An arginine stands out on one helix of our target, offering a binder both a long hydrocarbon stem and a positively charged tip. The target is an EcoEI R protein C-terminal domain-containing protein from Enorma, and our sequence may cover just one domain of it.

Here is the target: MDRDAAMEAFAGFLNDRSLNEQQISFVKRVVNYVVDNGYMEPQALTQPPFDRPKSFVRMFSTQQQMDLLTAIRNIRENATRPAA

And here is our starting minibinder, 76 residues long: MTKVQRKILAKLDRLKELKAMLEDKSLSKKKRKRTKKEFARVGIEYLELLVDLREQFPGDTKWLNKILREFDKVNE

Computed backbone of the complex, before any changes:
């Protein structure tokens, strides 16, 4: 996946001044993963490197978890959509 | 109650059950490891259902907010 497109997809997190360094680092790992792999399965959030320093569900509020998961799912849907 | 709402409640019940197992000090090291993995897996399934619900009823947040408070208690 193009890096500029991935950065834009997660811009809501990357530009959020209320996030701490660990939260920003987590989102950057998601961006790097989708750049390298084209998309990400949601269950990958339970595996390294997304289980460190603590689990995904402990890194973010539930609303942030839902928003992050929405972005991940949208990327997967676009990457796996049959050509129209 | 919708199909998505029923699925969400079932997953929440499963998460509560798994949390209770993890609080059992007699749980073996192997069973604890398996239970932690299952809790994480079901947790993602639960969140996917919450996203589904939000997309189906984008202006209707009342039930969702109630359930989010229940989920926060499970993650304590």
């Amino acid at each position: 996946m193009d890096r500029d497109a991935a950065m834009e997809a997660f811009a809501g997190f990357l530009n959020d001044r209320s996030l701490n360094e660990q939260q920003i680092s987590f989102v950057k790992r998601v961006v790097n993963y989708v750049v390298d792999n084209g998309y990400m399965e949601p269950q990958a959030l339970t595996q390294p490197p997304f289980d460190r320093p603590k689990s995904f569900v402990r890194m973010f509020s539930t609303q942030q978890q839902m928003d992050l998961l929405t972005a991940i799912r949208n990327i997967r849907e676009n990457a796996t959509r049959p050509a129209a | 109650m919708t199909k998505v709402q029923r699925k969400i409640l079932a997953k929440l019940d499963r998460l509560k059950e798994l949390k209770a197992m993890l609080e059992d000090k007699s749980l073996s090291k192997k069973k604890r490891k398996r239970t932690k993995k299952e809790f994480a897996r079901v947790g993602i399934e639960y969140l996917e259902l919450l996203v589904d619900l939000r997309e189906q009823f984008p202006g209707d947040t009342k039930w969702l907010n109630k359930i989010l408070r229940e989920f926060d208690k499970v993650n304590e």

Every structure and binding effect you'll hear about is computed, with nothing measured at the bench. The binder meets the target with its second and third helices. Each candidate makes one swap in the parent sequence, meaning the best design so far, and a swap is carried forward only if it improves predicted binding.

Let's begin with Glu48Val. The binder's Glu48, on the second helix, forms salt bridges with the target's Arg73 and Arg76, has a backbone hydrogen bond with Arg73, and rests against Pro42, Leu69 and Arg73. Next to the parent sequence, this variant is predicted to bind worse. Valine keeps only Pro42, and the likely cost is the lost negative charge beside those arginines.

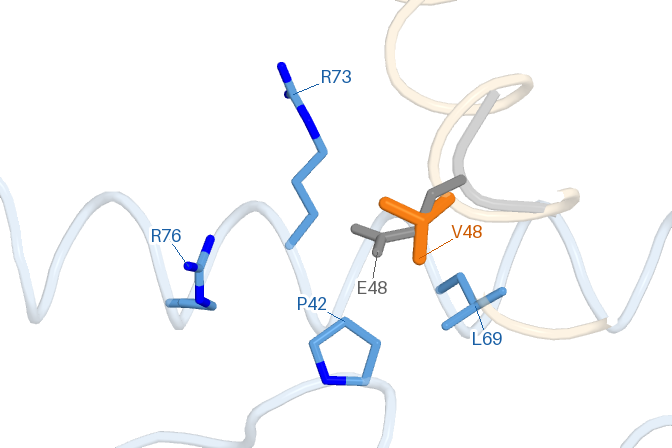
Glu48Val, with the old side chain in gray, the new one in orange, and the target's Pro42, Leu69, Arg73 and Arg76 in blue. Here and below, any dashes link polar atoms that lie close in one sampled model; some don't hold up in repeat predictions, and the text doesn't count them.

One turn back along the helix, we have Ile44Asn. The isoleucine nestles among the target's Pro42, Gln43, Leu45, Thr46 and Phe56. This swap badly hurts predicted binding. No reliable bound arrangement emerges, so we have no new contacts to inspect, but a polar amide probably suits this largely nonpolar patch poorly.

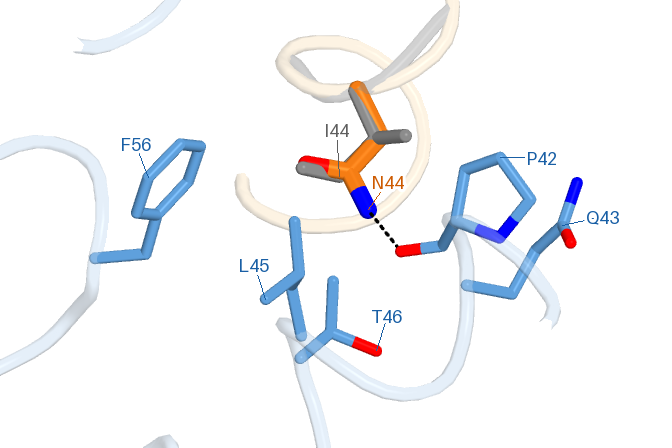
Ile44Asn among the target's Pro42, Gln43, Leu45, Thr46 and Phe56.

Ile44Thr replaces the same isoleucine, in the same patch, with another branched side chain. The computed outcome, against the parent sequence, is a large loss. Threonine only grazes the target's Pro42, Thr46, Val57 and Leu69, and the binder's Ala40 and Arg41 lose their contacts. Branching apparently cannot substitute for nonpolar bulk.

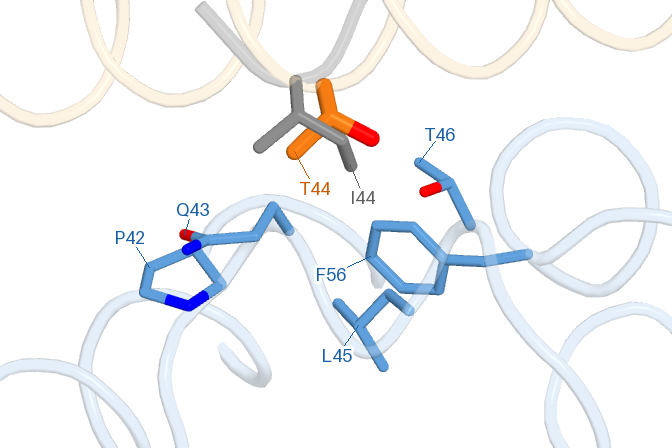
Ile44Thr with the target's Pro42, Gln43, Leu45, Thr46 and Phe56.

Now over to the binder's first helix, where Asp13 has no lasting contact with the target. Introduce Asp13Glu and you get essentially no shift in predicted binding. Glutamate finds no partner either, and keeping the same charge away from the interface presumably changes little.

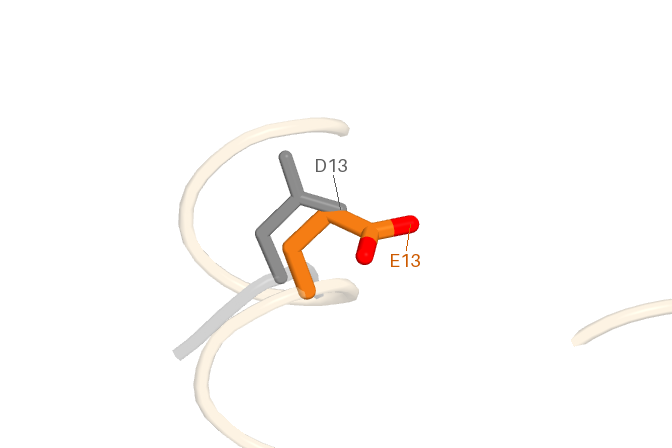
Asp13Glu, with no target residue near enough to draw.

Our next candidate is Arg41His, on the second helix, where the arginine has a backbone hydrogen bond with the target's Gln43. This variant is modelled to bind about as well as the parent sequence. Histidine keeps that bond and adds packing and further hydrogen bonding with Gln43, to no evident benefit.

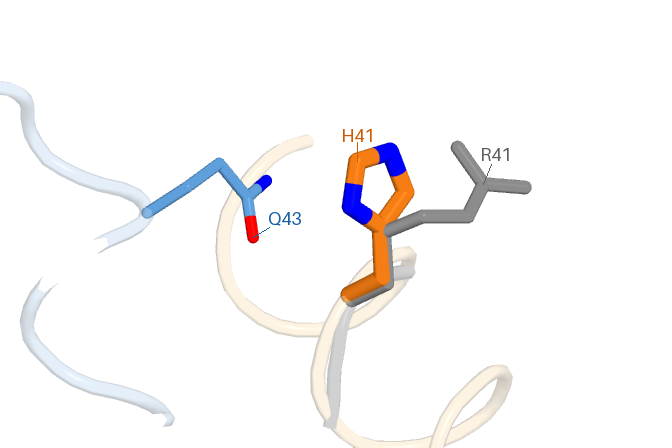
Arg41His beside the target's Gln43.

Next door, Ala40Ser adds a hydroxyl to a small side chain that leans on the target's Thr46. The swap is roughly neutral for predicted binding. Serine still meets Thr46, and the binder's Asn75 picks up the target's Val57. Either small residue seems to fit.

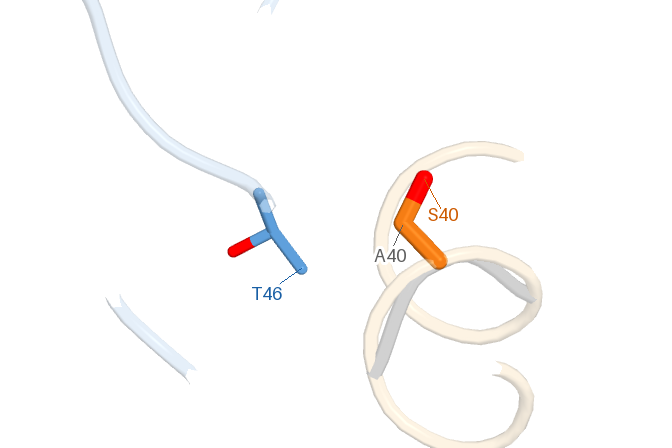
Ala40Ser beside the target's Thr46.

With Ile44Ser we return to the isoleucine lying against the target's Pro42, Leu45, Phe56 and their neighbors. Compared with the parent sequence, the predicted outcome is a heavy loss. The binder cannot be placed with confidence. Like asparagine and threonine, serine probably offers too little nonpolar surface for this patch.

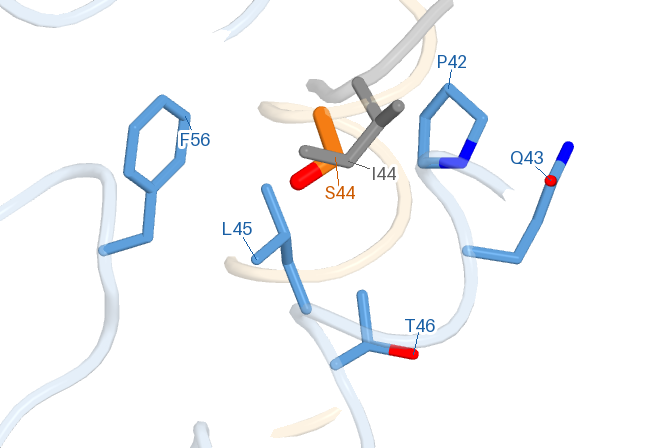
Ile44Ser among the target's Pro42, Gln43, Leu45, Thr46 and Phe56.

Farther along the second helix, Asp52 forms a salt bridge with the target's Arg73. Introduce Asp52His and what you get is a decline in predicted binding. Histidine makes no steady contact, and the binder's Glu48 loses its packing and backbone hydrogen bond with Arg73. The binder's Glu55 now pairs with that arginine, but apparently cannot make up for the missing polar link from position 52.

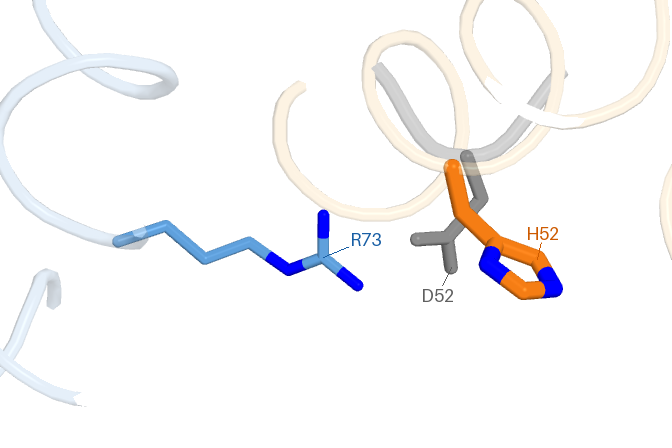
Asp52His beside the target's Arg73.

Now consider Arg54Pro. This second-helix arginine lies against the target's Met66, forms a salt bridge with Asp67 and hydrogen-bonds to Thr70. Next to the parent sequence, the variant is expected to bind far worse. Proline keeps none of those contacts, and the binder's Glu48 loses its salt bridge to the target's Arg76. Lacking a backbone amide hydrogen, proline may also distort the helix.

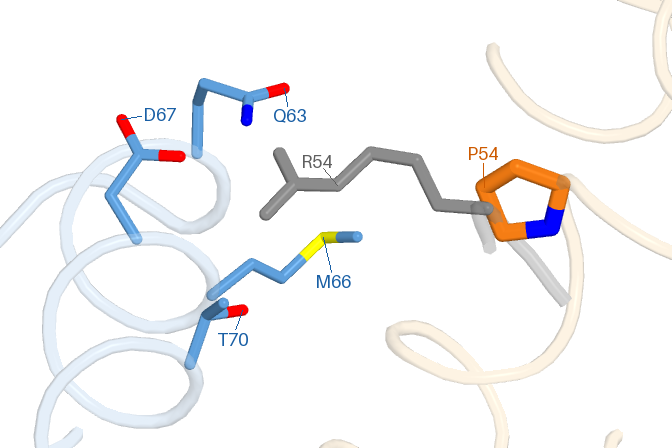
Arg54Pro with the target's Gln63, Met66, Asp67 and Thr70.

Arg41Phe puts an aromatic ring where the arginine has its backbone hydrogen bond with the target's Gln43. The change is about neutral for computed binding. Phenylalanine preserves the bond and settles against Gln43. Together with histidine, this suggests that the side chain matters little here, as you might expect for a backbone interaction.

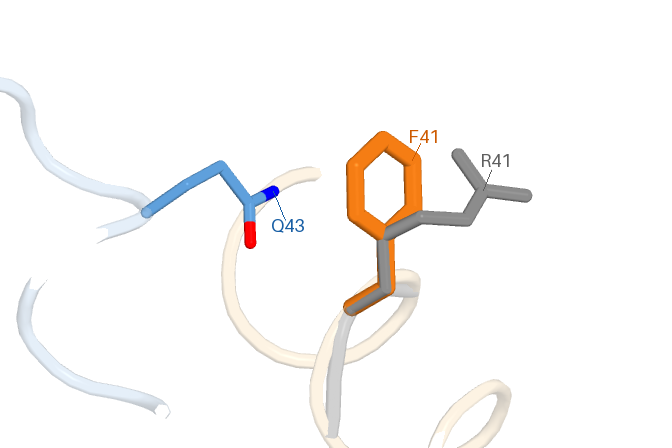
Arg41Phe beside the target's Gln43.

Val51Ile adds one carbon to a second-helix valine surrounded by the target's Met66, Leu69, Thr70 and Arg73. The predicted outcome, relative to the parent sequence, is a loss. Isoleucine keeps all but Thr70, while the binder's Ile44 comes off the target's Thr46 and its Glu48 comes off Leu69. The larger side chain may nudge the helix out of its seat.

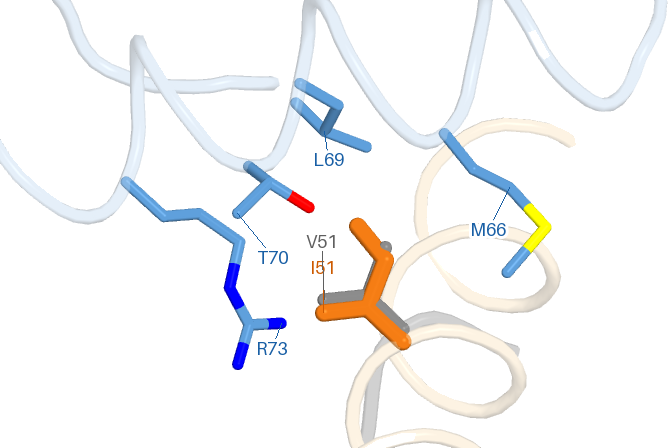
Val51Ile among the target's Met66, Leu69, Thr70 and Arg73.

Stay with that valine and those same neighbors. Introduce Val51Glu and you get a steep decline in modelled binding. Glutamate touches the target's Met66 and Arg73 and hydrogen-bonds to Thr70, but loses Leu69. Even with an arginine nearby, a longer, charged side chain probably pays dearly to enter a snug, partly nonpolar space.

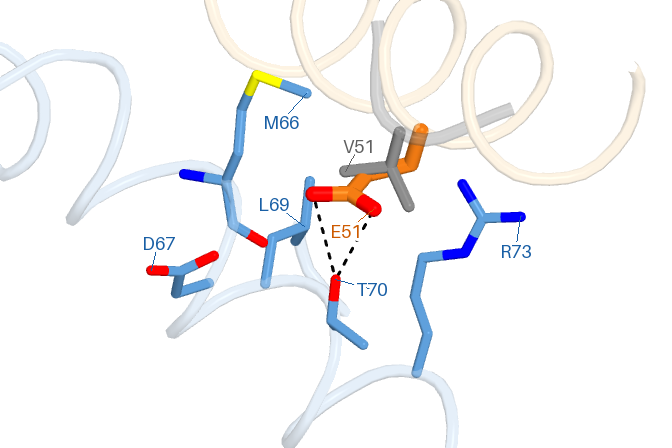
Val51Glu among the target's Met66, Asp67, Leu69, Thr70 and Arg73.

Arg54Tyr exchanges the arginine that engages the target's Met66, Asp67 and Thr70 for a ring bearing a hydroxyl. This candidate is predicted to bind much worse than the parent sequence. Tyrosine merely brushes Met66. Since it has none of proline's backbone problem, the lost arginine contacts look like the shared cause.

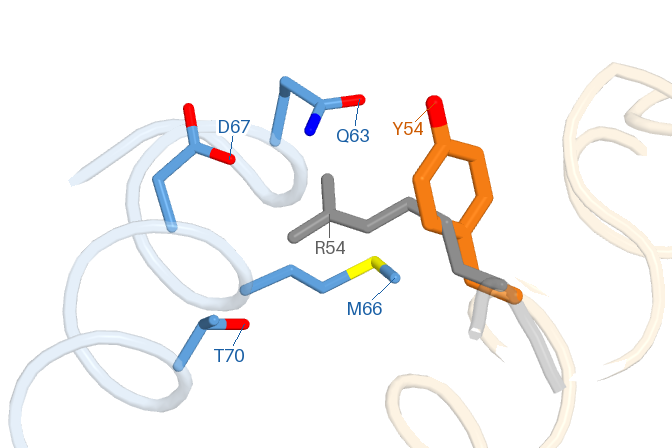
Arg54Tyr with the target's Gln63, Met66, Asp67 and Thr70.

Gly43Gln gives a side chain to a second-helix position with no lasting target contact. The swap helps predicted binding, and it joins the parent sequence. The binder's new glutamine reaches the target's Val57. That added packing may be the reason, though glutamine also favors a helix more than glycine does, and we cannot separate the two effects.

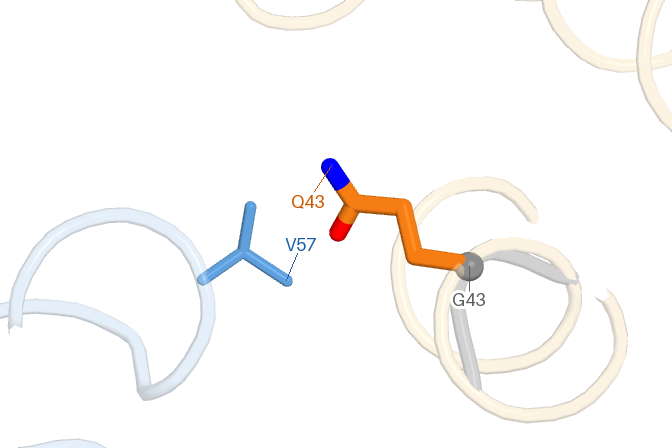
The binder's Gly43Gln beside the target's Val57.

On this new parent, we take Arg54Tyr again, with the arginine still meeting the target's Met66, Asp67 and Thr70. The computed outcome is a loss, though a less severe one than before. Tyrosine again only skims Met66, so the binder's glutamine does not appear to make the arginine's contacts dispensable.

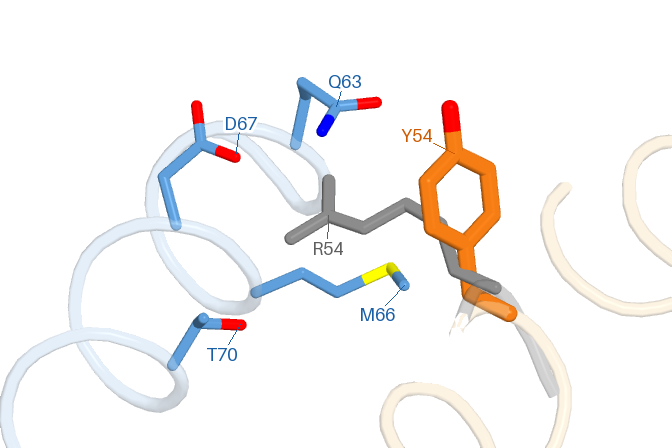
Arg54Tyr in the Gly43Gln background, with the target's Gln63, Met66, Asp67 and Thr70.

Back to the binder's Asp52 and its salt bridge with the target's Arg73. Introduce Asp52Thr and you get no real shift in predicted binding, so aspartate stays. Threonine hydrogen-bonds to Arg73, the binder's Glu55 forms a salt bridge there, and its Val51 gains the target's Thr70. Glu55 also stepped in with histidine, so the difference may be threonine's own polar link, although the parents differ too.

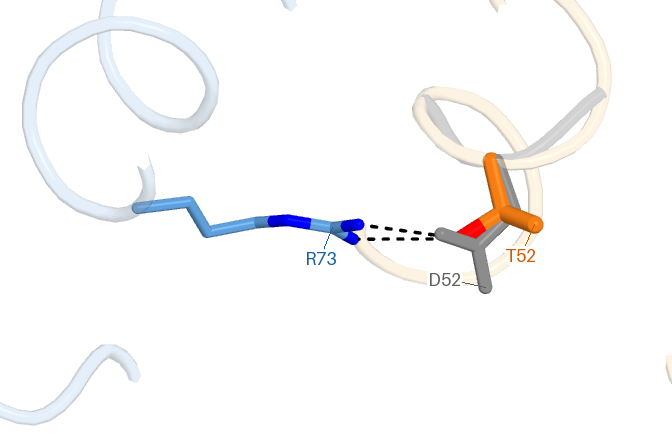
Asp52Thr beside the target's Arg73.

On the binder's third helix, Ile67Met changes a residue with no steady hold on the target. Next to the parent sequence, this variant is predicted to bind better, and we carry it forward with Gly43Gln. Methionine has no steady hold either, and the binder's Val51 loses the target's Leu69, so the contacts don't explain the gain. Altered packing within the binder is one guess.

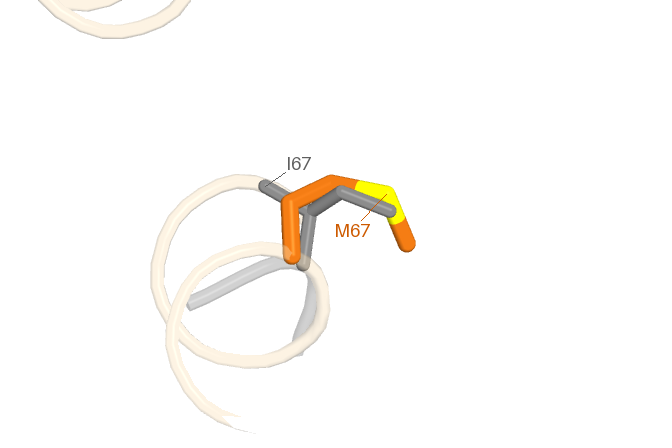
Ile67Met, with no target residue close enough to show.

A turn farther on, Phe71Ala removes a ring that, in this parent, rests on the target's Val57 and Thr62. The change hurts predicted binding. Alanine retains only Thr62, and although new contacts appear elsewhere, the binder's Ala40 and Ile44 both leave the target's Thr46. The ring probably helps seat the binder as a whole.

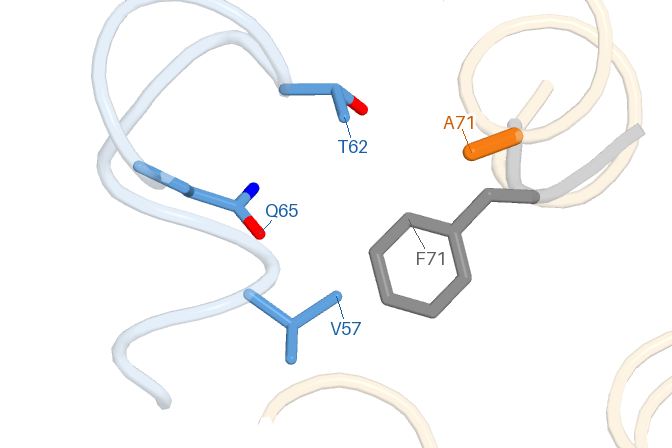
Phe71Ala with the target's Val57, Thr62 and Gln65.

Arg54Trp puts a large aromatic group in place of the arginine spanning the target's Met66, Asp67 and Thr70. With the parent sequence as our comparison, the predicted outcome is a loss. Tryptophan finds no stable contact, and the binder's Leu64 slips off Met66 as its Leu68 moves in. Bulk seems no substitute for arginine's reach and charge.

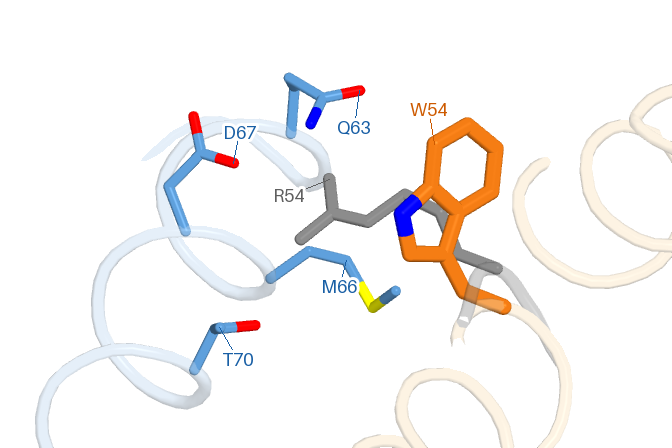
Arg54Trp with the target's Gln63, Met66, Asp67 and Thr70.

So the best design in this series is Gly43Gln/Ile67Met. It is predicted to bind far better than the start, and its interface is modelled with confidence.

Here is its sequence: MTKVQRKILAKLDRLKELKAMLEDKSLSKKKRKRTKKEFARVQIEYLELLVDLREQFPGDTKWLNKMLREFDKVNE

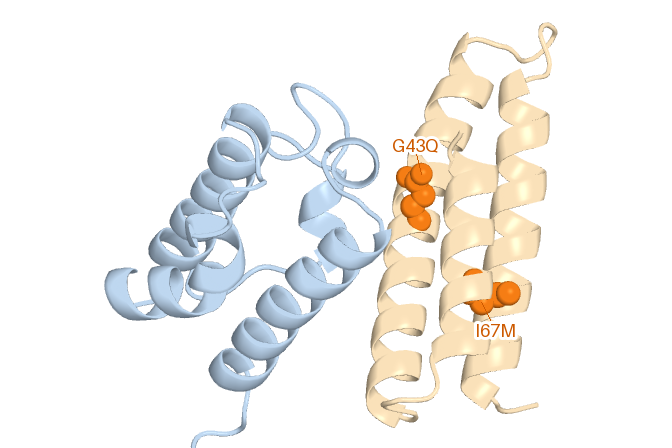
The whole final complex, with the target in pale blue, the binder in pale orange and the Gly43Gln/Ile67Met side chains as orange spheres.

What, then, does this target want? The predictions favor a binder whose second helix combines closely fitted nonpolar side chains with complementary charges. That means isoleucine at binder position 44, against the target's Pro42, Leu45 and Phe56, and a compact valine at 51, beside its Met66. It also means arginine at 54 for the target's Asp67 and Thr70, glutamate at 48 for its Arg73 and Arg76, and a polar partner for Arg73 at 52, where aspartate or threonine serves.

Around that core, the predictions favor glutamine at binder position 43 and phenylalanine at 71, both against the target's Val57, and methionine at 67 for reasons the contacts leave open. Binder positions 13, 40 and 41 tolerate the swaps we've seen. For predicted binding, avoid small polar residues at 44, extra bulk or charge at 51, proline or aromatic rings at 54, trimming 71 to alanine, and swaps at 48 or 52 that let go of the target's Arg73, the arginine we began with.